Designing a minibinder for ATP synthase subunit delta

The target is ATP synthase subunit delta from Veillonella montpellierensis: MGVRIVADKYSEAMLELAQESNTLAQLEEELTYVQDVMKDHAELTMVLTHPVMENHVKIELIDKIFSQAISTMALNFMKVMIQRNRASYMREAIQGFITKARELRNIVEADVFVTEPLSEAAKEKLLAKLQATLQKEVILNVTIHPHIMGGMIIQIGDKRIDASVARRLEELEKTLHNAGSTQIGVNG

The starting binder: DDKEEIKEELRKNNSGNKGFKKRRKDRKEEIRERIKKVIHELASKALDQLKEEAKGKDGGDKEKLQELLQEVLDLKMQLEAIAAEPAEEIEKEQ

Predicted starting complex, target first:
Amino acid sequence: MGVRIVADKYSEAMLELAQESNTLAQLEEELTYVQDVMKDHAELTMVLTHPVMENHVKIELIDKIFSQAISTMALNFMKVMIQRNRASYMREAIQGFITKARELRNIVEADVFVTEPLSEAAKEKLLAKLQATLQKEVILNVTIHPHIMGGMIIQIGDKRIDASVARRLEELEKTLHNAGSTQIGVNG
Amino acid sequence: DDKEEIKEELRKNNSGNKGFKKRRKDRKEEIRERIKKVIHELASKALDQLKEEAKGKDGGDKEKLQELLQEVLDLKMQLEAIAAEPAEEIEKEQ
């Protein structure tokens, strides 16, 4: 049986529990930390997968290393894999959880190309509008490209939105101020 | 490995709260030293347990425990060699 197939069963089980308990963001952050520590310290994997070490020793190891830094729920994810003799799948299962959790959190990046720097107020309004329109958490990456036509281009994945000049931003501001959103004509 | 069995086991083990945990910003160097200390302690403890078990055994059981003892000694030496190397780089970055 392939490593990914076994590891995915653990990742998916944990993902479902994280959704049920509304801890998805917290567990993603915690398991990213565990992943980073394991990457930086190969001796952890060496002990966790070593056939001479009993499972209770492996569990004591991760307790002593991680218990003060991560939640019991994240610790138990690792402990269950050790107890079921699946420690060799642990790194893949952690990676699979992180990947799936990011997809479920509906996090998208929006690359925003502008001719001039955005004020912080304009940036906040743009972020709020994009999140409301997309129904997703948005991370803005603003880059100044003085030579673009139209003043602003927003790229999300493969889709490109050509938001025109400052006047349309002013119209958006007025619309939001009046407490009733009118869809921006270029916000497809 | 059945996903529903795994999920049930995870749910059973999560009887505690899902409270937030504070993480210290500079734990990277503390984690390194904690890992070195914990691995040393656990390997030494496993060696001591195997030695005590060997004292009470004869014949084939004793030979098997001695093989396990040698494997744990070899592992401990490998782990100590790995742990010894990062400290010098840390001193140069101060």

All structures and binding changes here come from computer predictions, not laboratory measurements.

What happens when the binder takes the mutations Asn14 to Met, Lys18 to His and Ile39 to Asn?

Prediction: Affinity is expected to fall sharply. Originally, binder Asn14 hydrogen-bonds to target Asn76, Ile39 rests against target Glu43 and Val47, and Lys18 is peripheral. The variant cannot be placed reliably, so lost hydrogen bonding or nonpolar packing is only a possible cause.

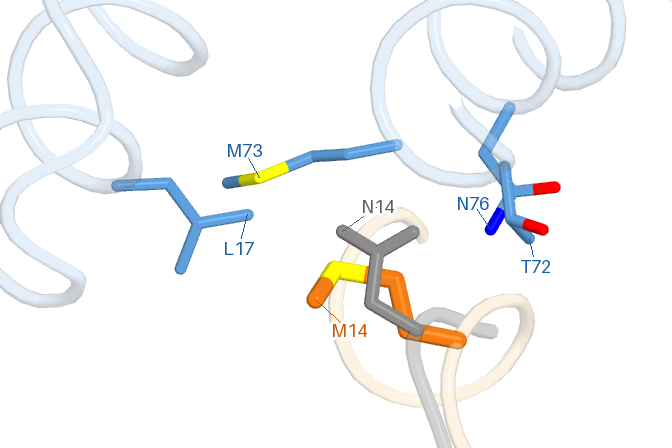
Asn14 to Met near target Met73 and Asn76, with the old side chain gray, the new orange and target residues blue. In every panel, a dashed line is a polar contact in that particular model; some don't hold up in repeat predictions, and the text doesn't count them.

How does the starting binder respond to Glu9 to Gln, Leu10 to His and Ile31 to Val?

Prediction: The effect is negative, and the binding geometry becomes uncertain. Glu9 originally pairs with target Arg84, Leu10 nestles among target Ala13, Met14, Leu17, Phe77 and Val80, and Ile31 makes little contact. Polar histidine probably suits that greasy patch poorly, and glutamine cannot form a salt bridge.

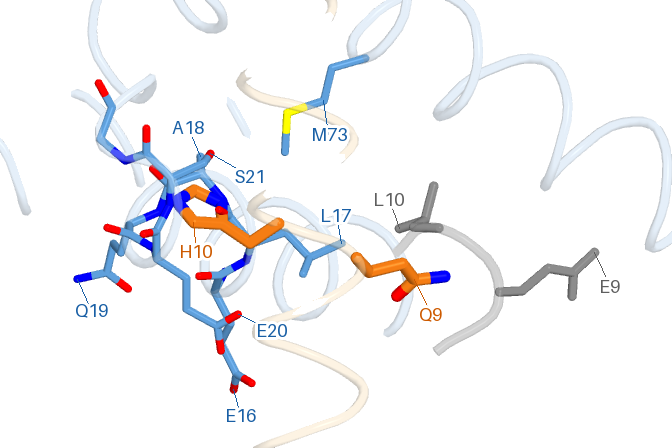
Leu10 to His and Glu9 to Gln, overlaid on the earlier pose, with target Leu17, Glu20 and Met73.

What about Leu10 to Ile, Arg23 to Pro and Ile35 to Leu?

Prediction: This is a far poorer predicted binder, with no dependable pose. In the starting binder, Arg23 touches target Tyr33, and Ile35 fits among target His41, Glu43, Leu44 and Ile65. Exchanging leucine and isoleucine preserves hydrophobicity but moves a branch, so shape may matter.

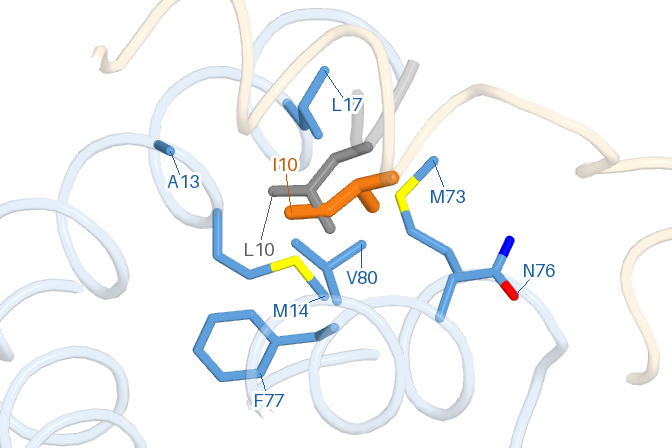
Leu10 to Ile among target Met14, Phe77 and Val80.

Where do Lys7 to Ser, Gly19 to Lys and Leu75 to Tyr lead?

Prediction: They are expected to reduce affinity. Serine loses Lys7's salt bridges to target Glu16 and Glu20, while position 19 stays unengaged. Tyr75 reaches target Val47 and the Glu43 backbone but gives up His50 and Met53. Either loss could be responsible.

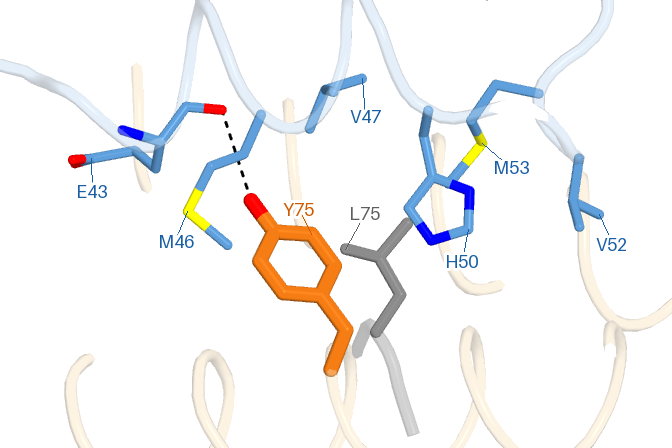
Leu75 to Tyr beside target Glu43, Met46, Val47, His50 and Met53.

What does Lys3 to Ile do alone?

Prediction: Expected affinity is essentially unchanged. This first-helix position trades a salt bridge to target Glu16 for packing against target Lys9, perhaps an even exchange. The starting sequence remains the working design.

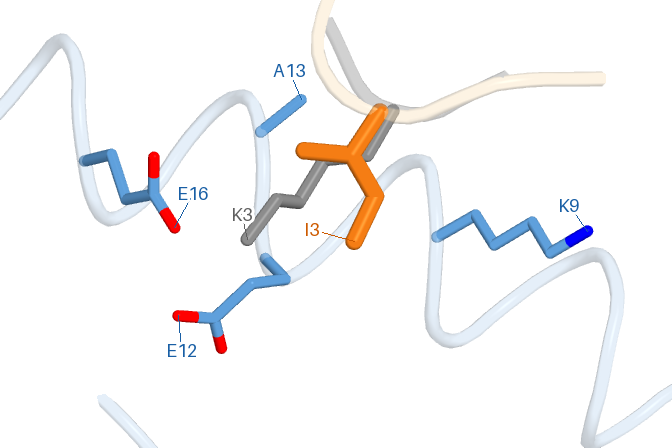
Lys3 to Ile near target Lys9, Glu12, Ala13 and Glu16.

How do Ile31 to Met, Lys36 to Gln and Pro86 to Arg fare?

Prediction: They are expected to enhance affinity, and all enter the working design. In the second helix, Met31 settles against target Val37 and Ile65, which isoleucine only grazes. Gln36 brushes target Glu43, and binder Arg86 finds no lasting partner. Methionine's longer, flexible reach is a plausible explanation, but this trial does not isolate it.

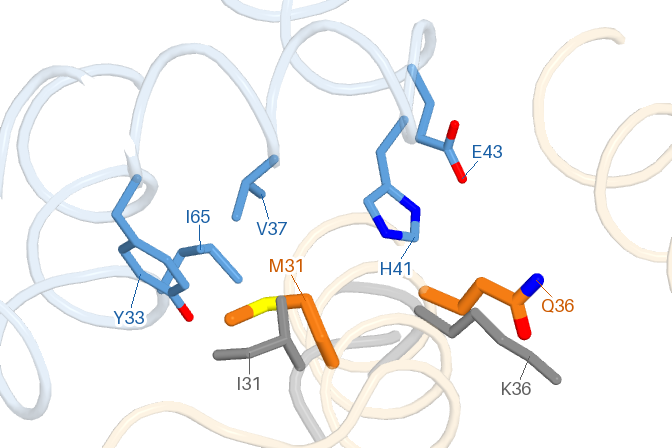
Ile31 to Met and Lys36 to Gln, with target Val37, Glu43 and Ile65.

What follows from Asp2 to Tyr, Arg24 to Ile and Leu50 to Pro?

Prediction: The effect is strongly negative, and no reliable pose emerges. The original residues hardly touch the target, so their contacts explain little. Proline lacks a backbone amide hydrogen and may disrupt the binder's second helix.

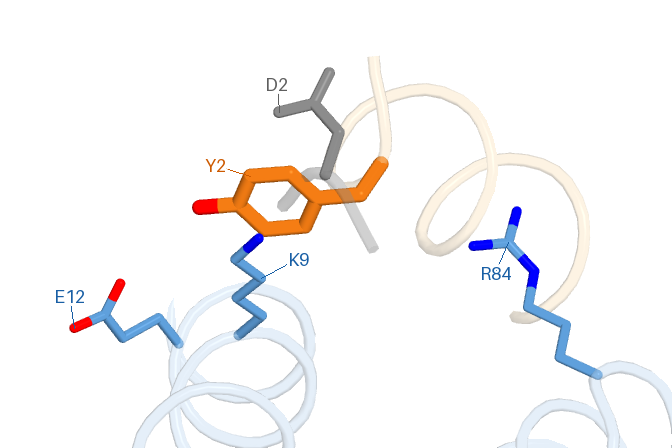
Asp2 to Tyr near target Lys9, Glu12 and Arg84.

What if Ala43 to Ile is the only mutation?

Prediction: The result is a better predicted binder and becomes the working design. From the second helix, alanine scarcely reaches target Met53, whereas isoleucine packs against it. The larger nonpolar side chain probably fills spare room, although nearby contacts also shift.

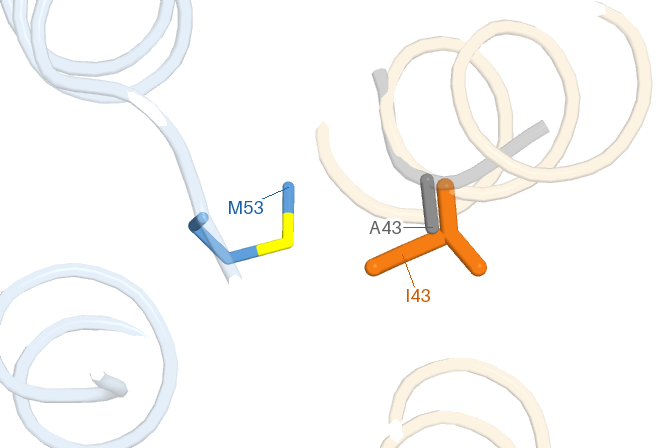
Ala43 to Ile beside target Met53.

What comes of the loop mutations Lys18 to Pro, Lys22 to Pro and Asp26 to Tyr?

Prediction: The effect is positive, and all are carried forward. None of the old residues has a steady target partner. Tyr26 now makes a backbone hydrogen bond to target Tyr33, Pro22 skims target Gln68, and Pro18 stays free. The new bond or a stiffer loop could help, but their contributions cannot be separated.

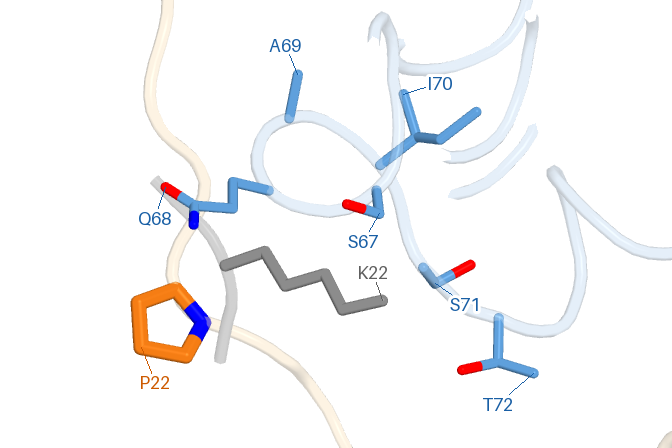
Lys22 to Pro near target Ser67, Gln68 and Ala69.

How does that loop respond to Arg23 to Pro?

Prediction: The effect is neutral, so the mutation is not kept. Pro23 gains contact with target Glu29, but binder Arg24 loses its backbone hydrogen bond to target Gln68. This tolerance suggests that Leu10 to Ile or Ile35 to Leu drove the earlier drop, though the binder has since changed.

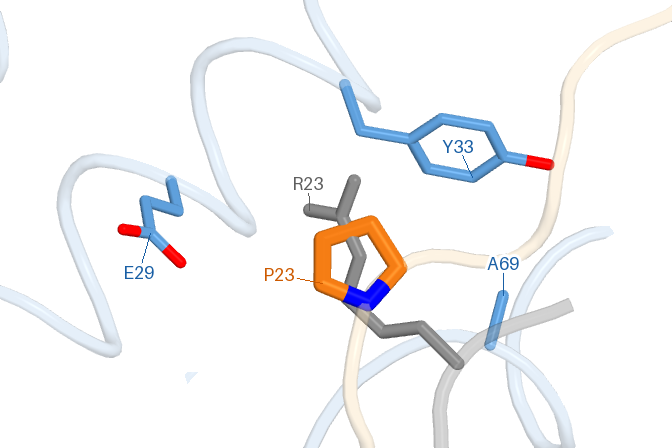
Arg23 to Pro near target Glu29 and Tyr33, with the old binder overlaid on the new pose.

What is the effect of Val38 to Ala in the second helix?

Prediction: Expected affinity holds level, and valine stays. Alanine retains target Lys64 but loses Leu61 and Ile65. New contacts elsewhere, including binder Leu42 against target Lys64, may compensate.

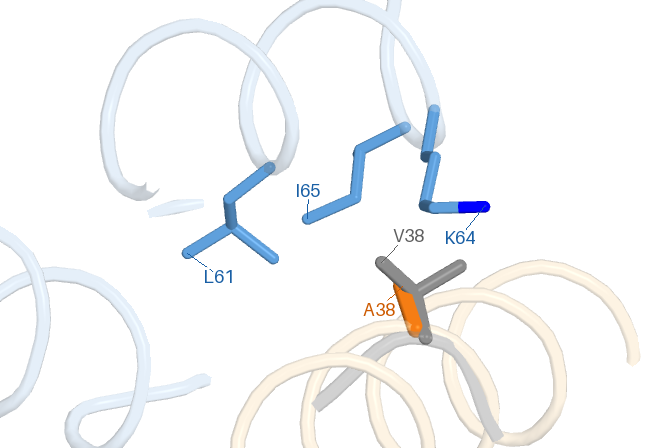
Val38 to Ala facing target Leu61, Lys64 and Ile65.

What do Phe20 to Met, Arg23 to Pro and Ala46 to Lys do together?

Prediction: They give a comparable predicted binder and are not adopted. Lys46 forms a salt bridge with target Glu54, Pro23 meets target Tyr33, and Met20 makes only glancing contacts. Binder Arg24 again loses its backbone bond, possibly offsetting these gains.

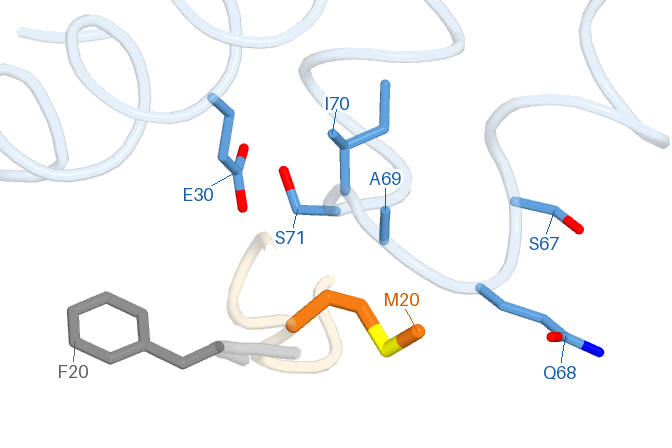
Phe20 to Met near target Glu30, Gln68 and Ala69, with the old binder overlaid on the new pose.

How about Asp1 to Trp, Asn13 to Ser and Ile35 to His?

Prediction: These are expected to reduce affinity greatly, and the variant's placement is uncertain. In the working design, Asp1 pairs with target Arg84 and Arg86 and hydrogen-bonds to target Tyr10, while Asn13 engages target Asn76. Removing that negative charge, or putting histidine into Ile35's packed site, could be costly.

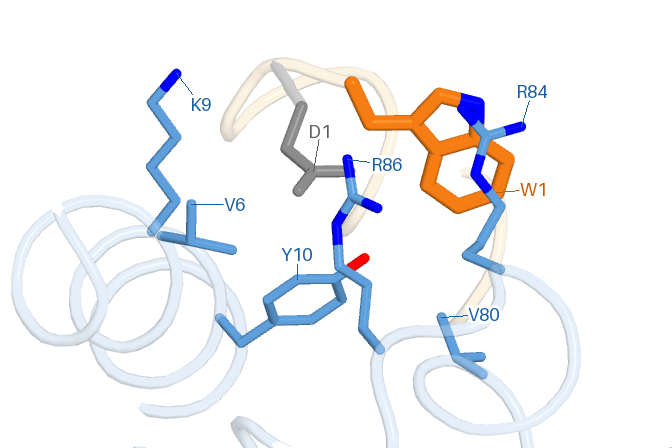
Asp1 to Trp near target Tyr10, Arg84 and Arg86.

What results from Glu4 to Asn, Leu10 to Thr and Leu75 to Ala?

Prediction: The variant is a much poorer predicted binder. Asn4 removes a like-charge pairing with target Glu16. However, Thr10 exchanges target Met14 and Val80 for Leu17 and Asn76, and Ala75 loses target Met46 and Met53. Reduced hydrophobic packing probably outweighs any electrostatic relief.

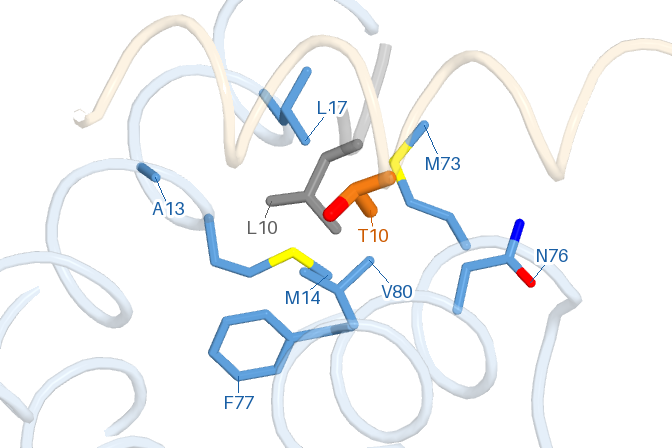
Leu10 to Thr among target Met14, Leu17, Asn76, Phe77 and Val80.

How does the binder take Lys7 to Arg, Val38 to Arg and Leu42 to Lys?

Prediction: The effect is strongly negative, leaving no trustworthy pose. Arg7 preserves the charge facing target Glu16 and Glu20. Binder Val38 and Leu42, however, together cover target Val57, Leu61 and Ile65 beside Lys64, a surface likely to resist long, positive side chains.

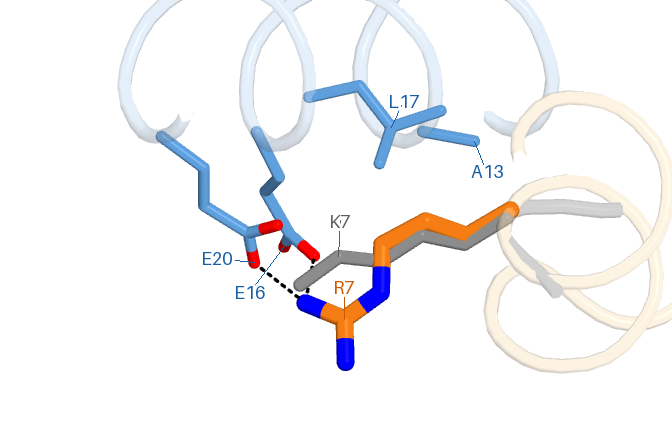
Lys7 to Arg near target Glu16, Leu17 and Glu20.

What does Ile82 to Phe do in the third helix?

Prediction: No appreciable change in affinity is expected, and isoleucine stays. Contact moves from target Met46 to Ala42 and Glu43, suggesting room for alternative packing.

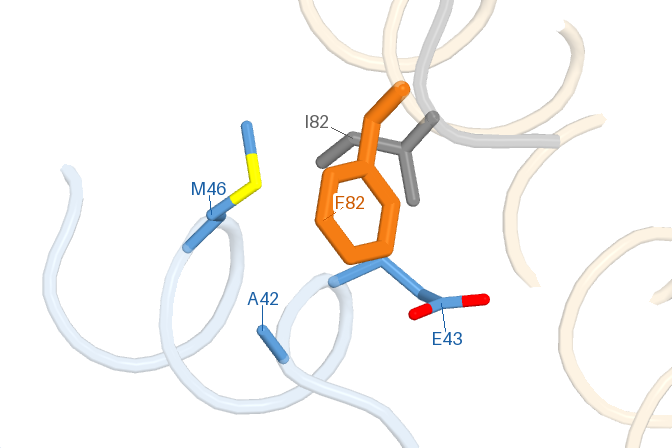
Ile82 to Phe beside target Ala42, Glu43 and Met46.

The best design overall is a far better predicted binder than the start. It carries Lys18 to Pro, Lys22 to Pro, Asp26 to Tyr, Ile31 to Met, Lys36 to Gln, Ala43 to Ile and Pro86 to Arg.

Its sequence: DDKEEIKEELRKNNSGNPGFKPRRKYRKEEMRERIQKVIHELISKALDQLKEEAKGKDGGDKEKLQELLQEVLDLKMQLEAIAAERAEEIEKEQ

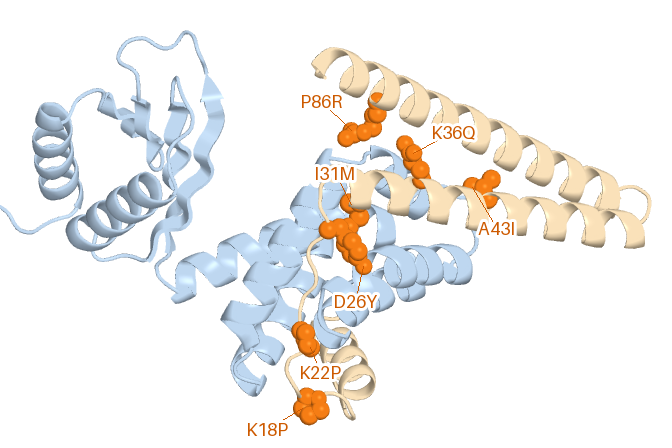
The final complex, with the target pale blue, the binder pale orange and mutated side chains as orange spheres.

The predictions favor well-fitted nonpolar side chains on the binder's helices: Leu10 against target Met14, Phe77 and Val80; Met31, Ile35, Ile39 and Leu42 along the surface bearing target Val37, Leu44, Val47, Leu61 and Ile65; and Ile43 and Leu75 around target Met53. Of the adopted mutations, only Ala43 to Ile shows its benefit alone.

They also favor complementary charges, with binder Asp1 and Glu9 near target Arg84 and binder Lys7 near target Glu16 and Glu20, plus a binder loop containing Pro18, Pro22 and Tyr26. Binder positions 3, 23, 38 and 82 tolerate the single mutations tried. The combined trials argue, less directly, against polar or charged residues at the nonpolar sites, shrinking Leu10 or Leu75, and proline within the second helix.